The surface this nanobody covers is mostly helical, with hydrophobic side chains lying among lysine, arginine and glutamate residues. It belongs to a bacterial GTP cyclohydrolase 1 type 2 homolog.

The target sequence is: MKRDALTVYLNEYLKVSDFSDACPNGLQVEGRSEIRKVITGVSACVELFERAVEKKADAVIVHHGLIWDFARPVYKGGYKKRVKILLENDINLYGYHLPLDAHEEIGNNALMAKLLGLTEIEPFGEYKGMFIGFKGKLKAQNSEQVFDSIKAGINPDTLFYPFGPAKINAVGIISGGARNDVGQAVINGLDLFLTGEAGEHTLHYVKEEGIHYAAAGHHATERFGVRALGEHIKDKFNIDVEFIDIPNPV

The starting nanobody is: QVQLVESGGGLVQAGGSLRLSCAASGYTSFLSPMGWFRQAPGKEREGVAAMIDFADRTLYADSVKGRFTISRDKGKNTVYLQMDSLKPEDTATYYCAANAYIYGPTEDAHWGQGTQVTVSS

Modelled complex:
Amino acid sequence: MKRDALTVYLNEYLKVSDFSDACPNGLQVEGRSEIRKVITGVSACVELFERAVEKKADAVIVHHGLIWDFARPVYKGGYKKRVKILLENDINLYGYHLPLDAHEEIGNNALMAKLLGLTEIEPFGEYKGMFIGFKGKLKAQNSEQVFDSIKAGINPDTLFYPFGPAKINAVGIISGGARNDVGQAVINGLDLFLTGEAGEHTLHYVKEEGIHYAAAGHHATERFGVRALGEHIKDKFNIDVEFIDIPNPV
Amino acid sequence: QVQLVESGGGLVQAGGSLRLSCAASGYTSFLSPMGWFRQAPGKEREGVAAMIDFADRTLYADSVKGRFTISRDKGKNTVYLQMDSLKPEDTATYYCAANAYIYGPTEDAHWGQGTQVTVSS
């Protein structure tokens, strides 16, 4: 498949133009023009790119790319190593951030909602006029069963602050580093807020507000989207696609 | 149109083993879980095991954990349930299901017709 055709397809499929994001969604580093092998991963890093070279990848697709509004684009140290590997091996890099959180079929938050068996799923988690997460309902499910599902399906090392009701009816989900969005869950009357990270203040806030909080890992909550996107590409274009997990406890 | 065809049921003595197969067609499994459910006479249908590809997980009901194993043959688009150390209480009609979770809603699931498993004491 031609690189430029894949770029147009993915940008349209993920509706990247609808998002105001801290990174350029889409192609971030240009490589060879023909795509036969794709590697997907959560984050741009040296180890992932070395694995991509070993697998003879023509492109790498990540949730966390190389180019960010909050970072100076100085090519030194680890950042230089990342770029050098891609350029020397003629490997394309794609980054899809908020579009892959918000996607209602293959997005991180939609798939976690599906995993937990949520119904009546609605957009949730407002960020700059966009909804990047989802909320949904359960039928008064025992809280320990919900926690067990999160451990089994997302991350066995999930941190729980179990200060909500014994029966869970409403759940909000925002993957990754959305610890400061628990206030939106409280305002919406949710029983559980699921995200990737917790802050030092999280304990006191959720205990005082009486809501369950699950920090299931930034990495662990953001594996879903890139894996599902890879399978979508494989099925639609008959491209060889492989997800590589680079372990990250956060 | 999704079609699911179970096979491999039968009569077995307690402590024995059976392997159930579910051949699927018209189904994409990556975004939808594949699972096994069972229904004993006079009881509600219950989840037994699930394979959730997008989460890279397998799940089991507590009553079968350690005895049953769900697996897949990627080349044949077939999902299996290996049932070991069978007990009389495992006697039920076993259903293959697509888009159904062990502990979730089943309203949008696709079901096979079922295969009978009978475990004699």

Residues are numbered sequentially along each chain, not by an antibody scheme. Every structure and outcome here is a model's prediction, and none has been checked by experiment. Each design is made from the best one so far, called the working design, and compared with it.

If I introduce Y101N in the binder's CDR3, does binding go down?

Yes, predicted binding drops sharply. Y101 rests against the target's K114 and L115 and hydrogen-bonds to the K114 backbone, whereas the variant cannot be placed reliably on the target. Asparagine is probably too short to replace the ring, and the tyrosine stays.

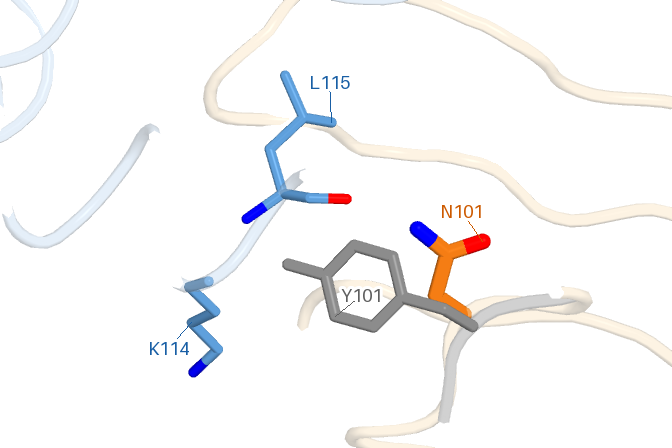
Y101N, overlaid on the earlier design's pose, with the old side chain gray, the new one orange and the target's K114 and L115 blue. In every panel, a dashed line is a polar contact in that particular model; some don't hold up in repeat predictions, and the text doesn't count them.

Where does L31N, in CDR1, stand relative to the working design?

It falls behind in predicted binding and is set aside. L31 touches the target's I106, and its backbone hydrogen-bonds to the target's K114. With asparagine, no dependable binding position emerges, which suggests that a polar amide is a poor substitute at this hydrophobic contact.

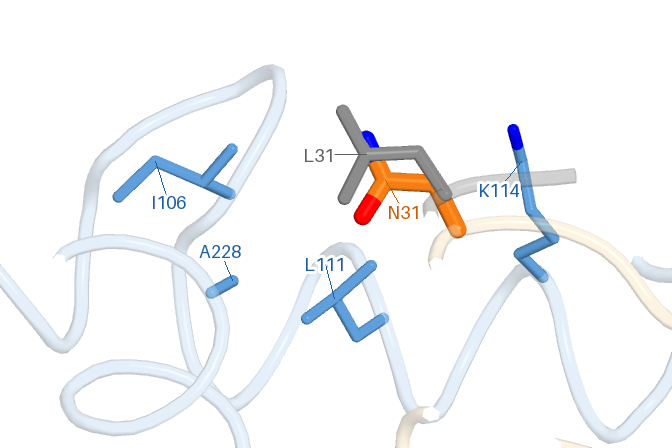
L31N beside the target's I106, L111, K114 and A228.

Is binding preserved, improved or reduced following S32L in CDR1?

Reduced, the model predicts, so serine remains. S32 only grazes the target's K114, yet leucine leaves the complex uncertain. That faint contact explains little, though a bulkier side chain may disturb the loop.

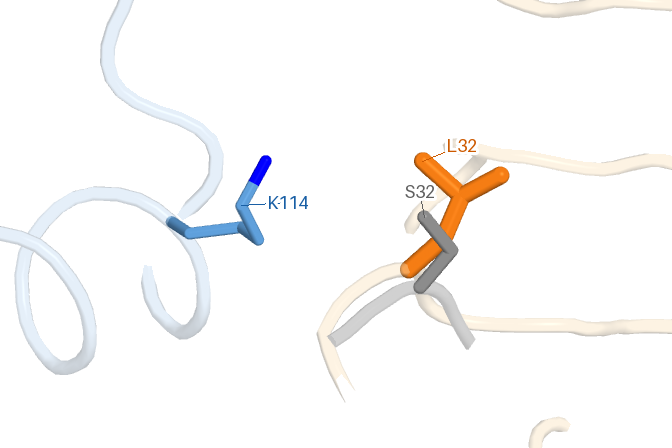
S32L near the target's K114.

Does binding get worse or better with L31I in CDR1 and L59T in CDR2 together?

Much worse, by prediction, and neither is kept. The binder's L31 and L59 lie against the target's I106 and A152 respectively, and the variant has no reliable fit. Both new side chains branch close to the backbone and might spoil that packing, but their effects cannot be separated.

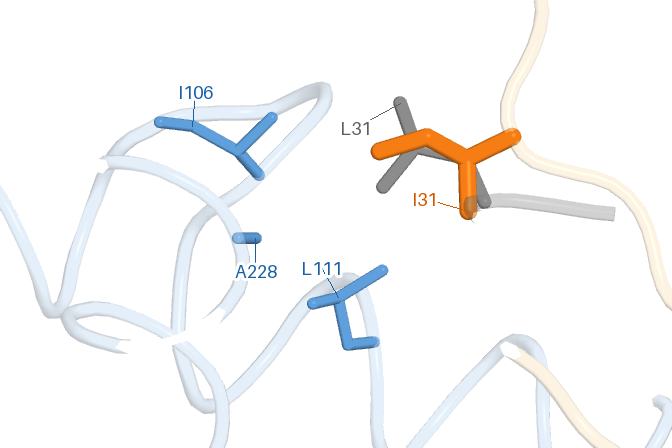
L31I, overlaid on the earlier design's pose, with the target's I106, L111 and A228.

If I introduce F30M in CDR1 along with P105L in CDR3, does binding fall?

Yes, it falls steeply in the model, and both are dropped. F30 lies across the target's R227, A228 and E231, while P105 meets the target's G117. The variant finds no convincing position. Losing the flat ring, the proline's rigidity or both could be responsible.

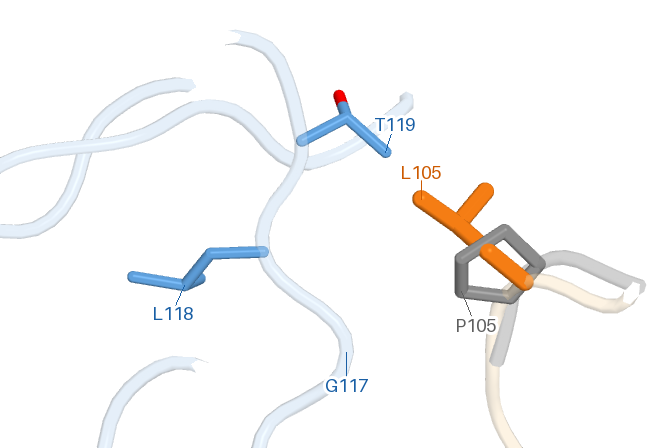
P105L, overlaid on the earlier design's pose, with the target's G117, L118 and T119.

Where does F30L alone stand against the working design?

Far behind in computed binding, so F30 stays. Leucine is hydrophobic too, but the modelled complex becomes unreliable. The broad face of phenylalanine probably does a better job of covering the target's A228 and the hydrocarbon stems of R227 and E231.

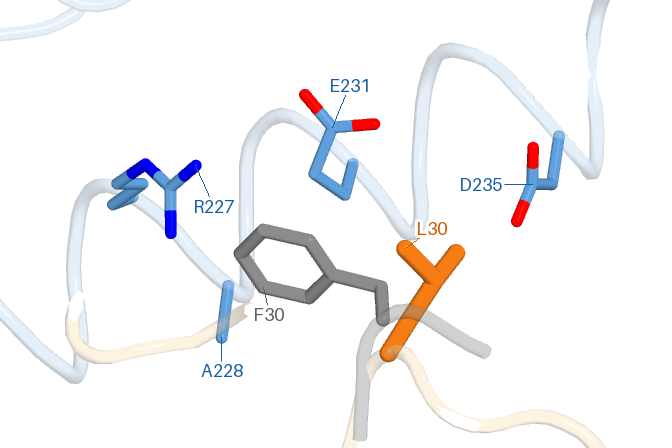
F30L with the target's R227, A228, E231 and D235.

Is binding preserved, improved or reduced when L31K is paired with P105L?

It is predicted to be greatly reduced, and the pair is discarded. The original residues contact the target's I106 and G117, while the variant cannot be positioned with any certainty. Lysine brings charge to a hydrophobic contact near the target's K114, a plausible cost, although P105L may also contribute.

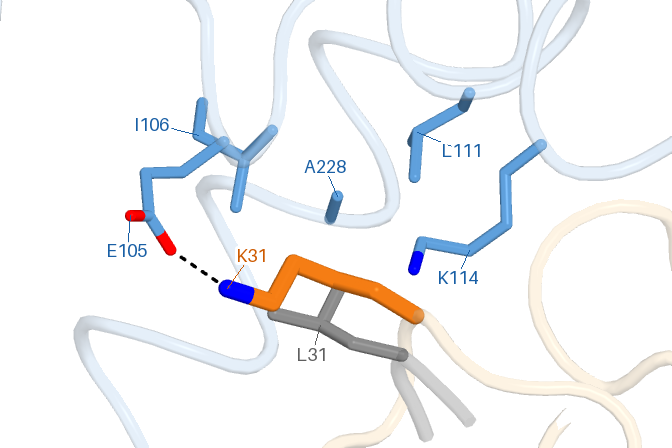
L31K among the target's E105, I106, L111, K114 and A228.

Does binding get worse or better with P33I in CDR1 plus T106N in CDR3?

Better, according to the model, and both enter the working design. P33 brushes the target's K114, and I33 lightly touches L115 as well. Binder position 106 makes no lasting contact before or after, and the binder's P105 loses its contact with the target's G117. These small shifts do not explain the gain, and neither substitution can be credited alone.

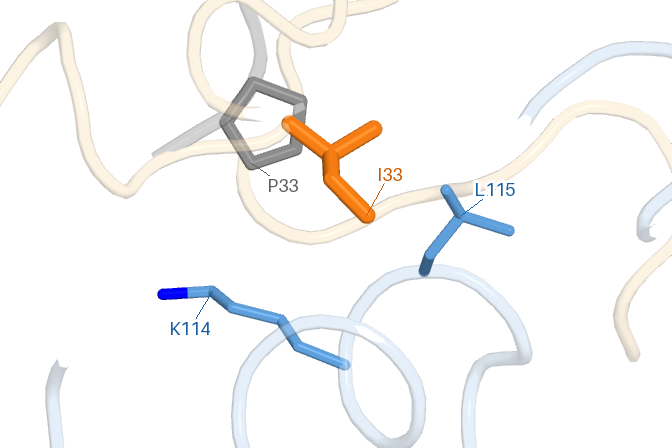
P33I beside the target's K114 and L115.

If I now introduce R57T in CDR2, does binding go down?

No, predicted binding goes up, and T57 is carried forward. R57 hydrogen-bonds to the backbone of the target's A152 and touches G153, but sits near the target's R223, another positive charge. Threonine keeps the bond and the contact and also nestles against A152, so relief from repulsion is a likely benefit.

Elsewhere, the binder's D56 gains a salt bridge to the target's R227, and A55 and Y101 reach the target's G153 and G117 respectively. In exchange, the binder's D53 and F54 lose their backbone hydrogen bonds to R227, and L31 leaves the target's I106.

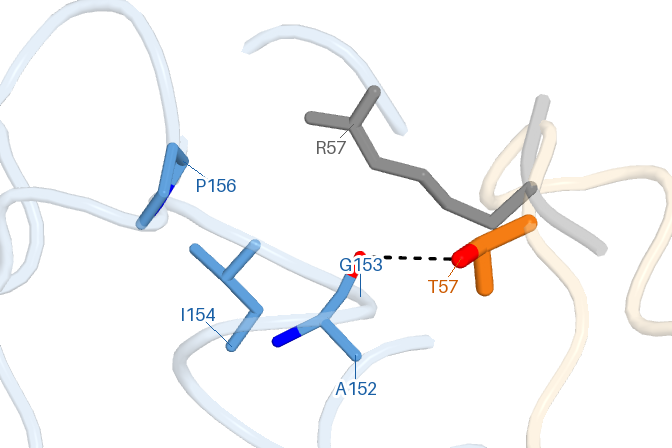
R57T with the target's A152, G153, I154 and P156.

Where does S32L stand when it is made in this updated working design?

Far behind in predicted binding, and it is again rejected. Serine still only skims the target's K114, and leucine again yields no trustworthy complex. A loss in both backgrounds suggests that this part of CDR1 has little room for bulk.

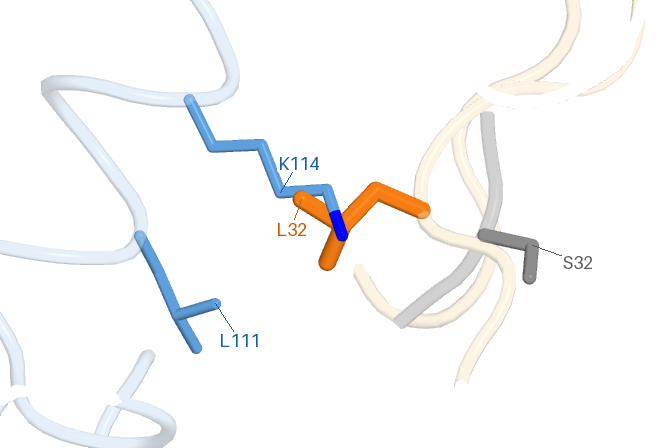
S32L, overlaid on the earlier design's pose, with the target's L111 and K114.

Is binding preserved, improved or reduced following D53R in CDR2?

Strongly reduced in the model, so aspartate is retained. D53 has only a glancing contact with the target's R227, and the variant's placement is uncertain. Reversing the charge may repel that arginine or unsettle the binder loop that carries F54 and D56.

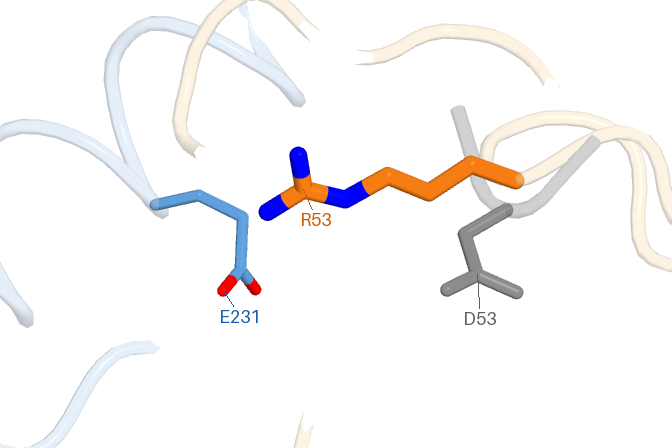
D53R near the target's E231.

Does binding get worse or better with Y101D?

Much worse is the prediction, and Y101 stays. In the working design, the tyrosine lies along the target's L115, L116 and G117 and hydrogen-bonds to S149. Aspartate, like asparagine earlier, gives no credible arrangement, probably because a short polar group cannot cover the same surface.

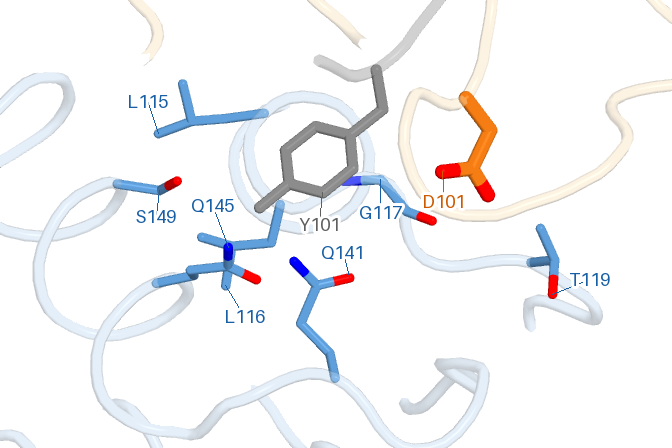
Y101D, overlaid on the earlier design's pose, with target residues including L115, L116, G117 and S149.

If I introduce N99H in CDR3, does binding drop?

Yes, modelled binding drops, and asparagine is kept. N99 just reaches the target's K114, whereas histidine makes no consistent contact. The ring may fit less well, but so small a change in contact leaves the cause unclear.

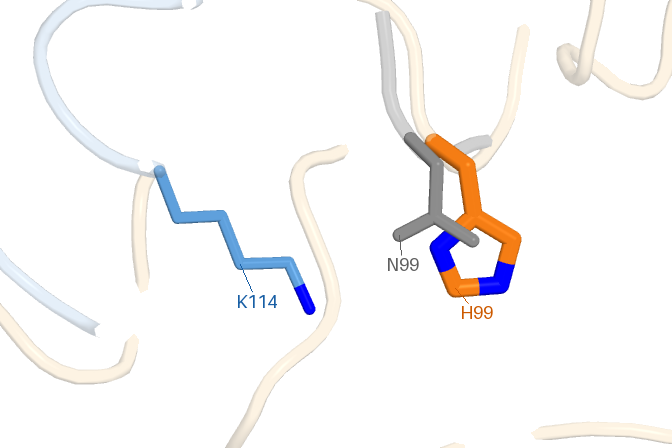
N99H near the target's K114.

Where does G104N, also in CDR3, stand relative to the working design?

It comes out ahead in predicted binding and is adopted. Glycine scarcely meets the target's Q141, while asparagine settles against the target's K139. The binder's N99 also gains a hydrogen bond to the target's K114. The added side chain seems to extend the interface and may help seat the loop.

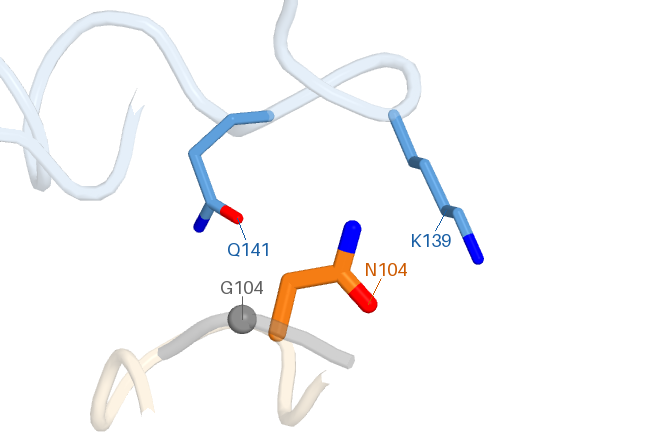
G104N with the target's K139 and Q141.

Which design is best overall?

It is the one carrying P33I, R57T, G104N and T106N. It is predicted to bind far better than the starting nanobody, and its interface is modelled with confidence.

Its sequence is: QVQLVESGGGLVQAGGSLRLSCAASGYTSFLSIMGWFRQAPGKEREGVAAMIDFADTTLYADSVKGRFTISRDKGKNTVYLQMDSLKPEDTATYYCAANAYIYNPNEDAHWGQGTQVTVSS

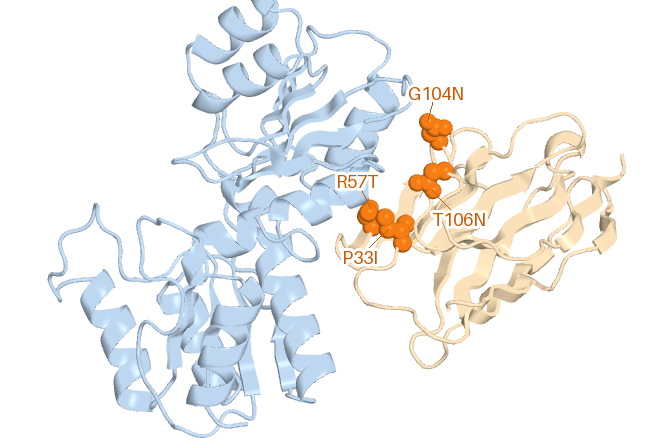
The final complex, with the target pale blue, the binder pale orange and the side chains that differ from the start as orange spheres.

What does this target want from a binder?

The predictions favor an aromatic and hydrophobic core. The binder's F30 covers the target's R227, A228 and E231, and its Y101 covers L116 and G117. Binder L31 meets the target's L111 and hydrogen-bonds through its backbone to K114. The binder's I52 and F54, never varied, both contact the target's L115, with F54 also reaching L111, K114 and F224.

Around that core, they favor modest polar side chains on the binder: D56 pairing with the target's R227, neutral T57 at the A152 backbone, N99 at K114 and N104 at K139. The binder's I33 and N106 are supported only as a pair.

They weigh against smaller, nonaromatic residues at binder positions 30 and 101, a polar residue at 31, added bulk at 32 or 99, and positive charge at 53 or 57, close to the target's arginines.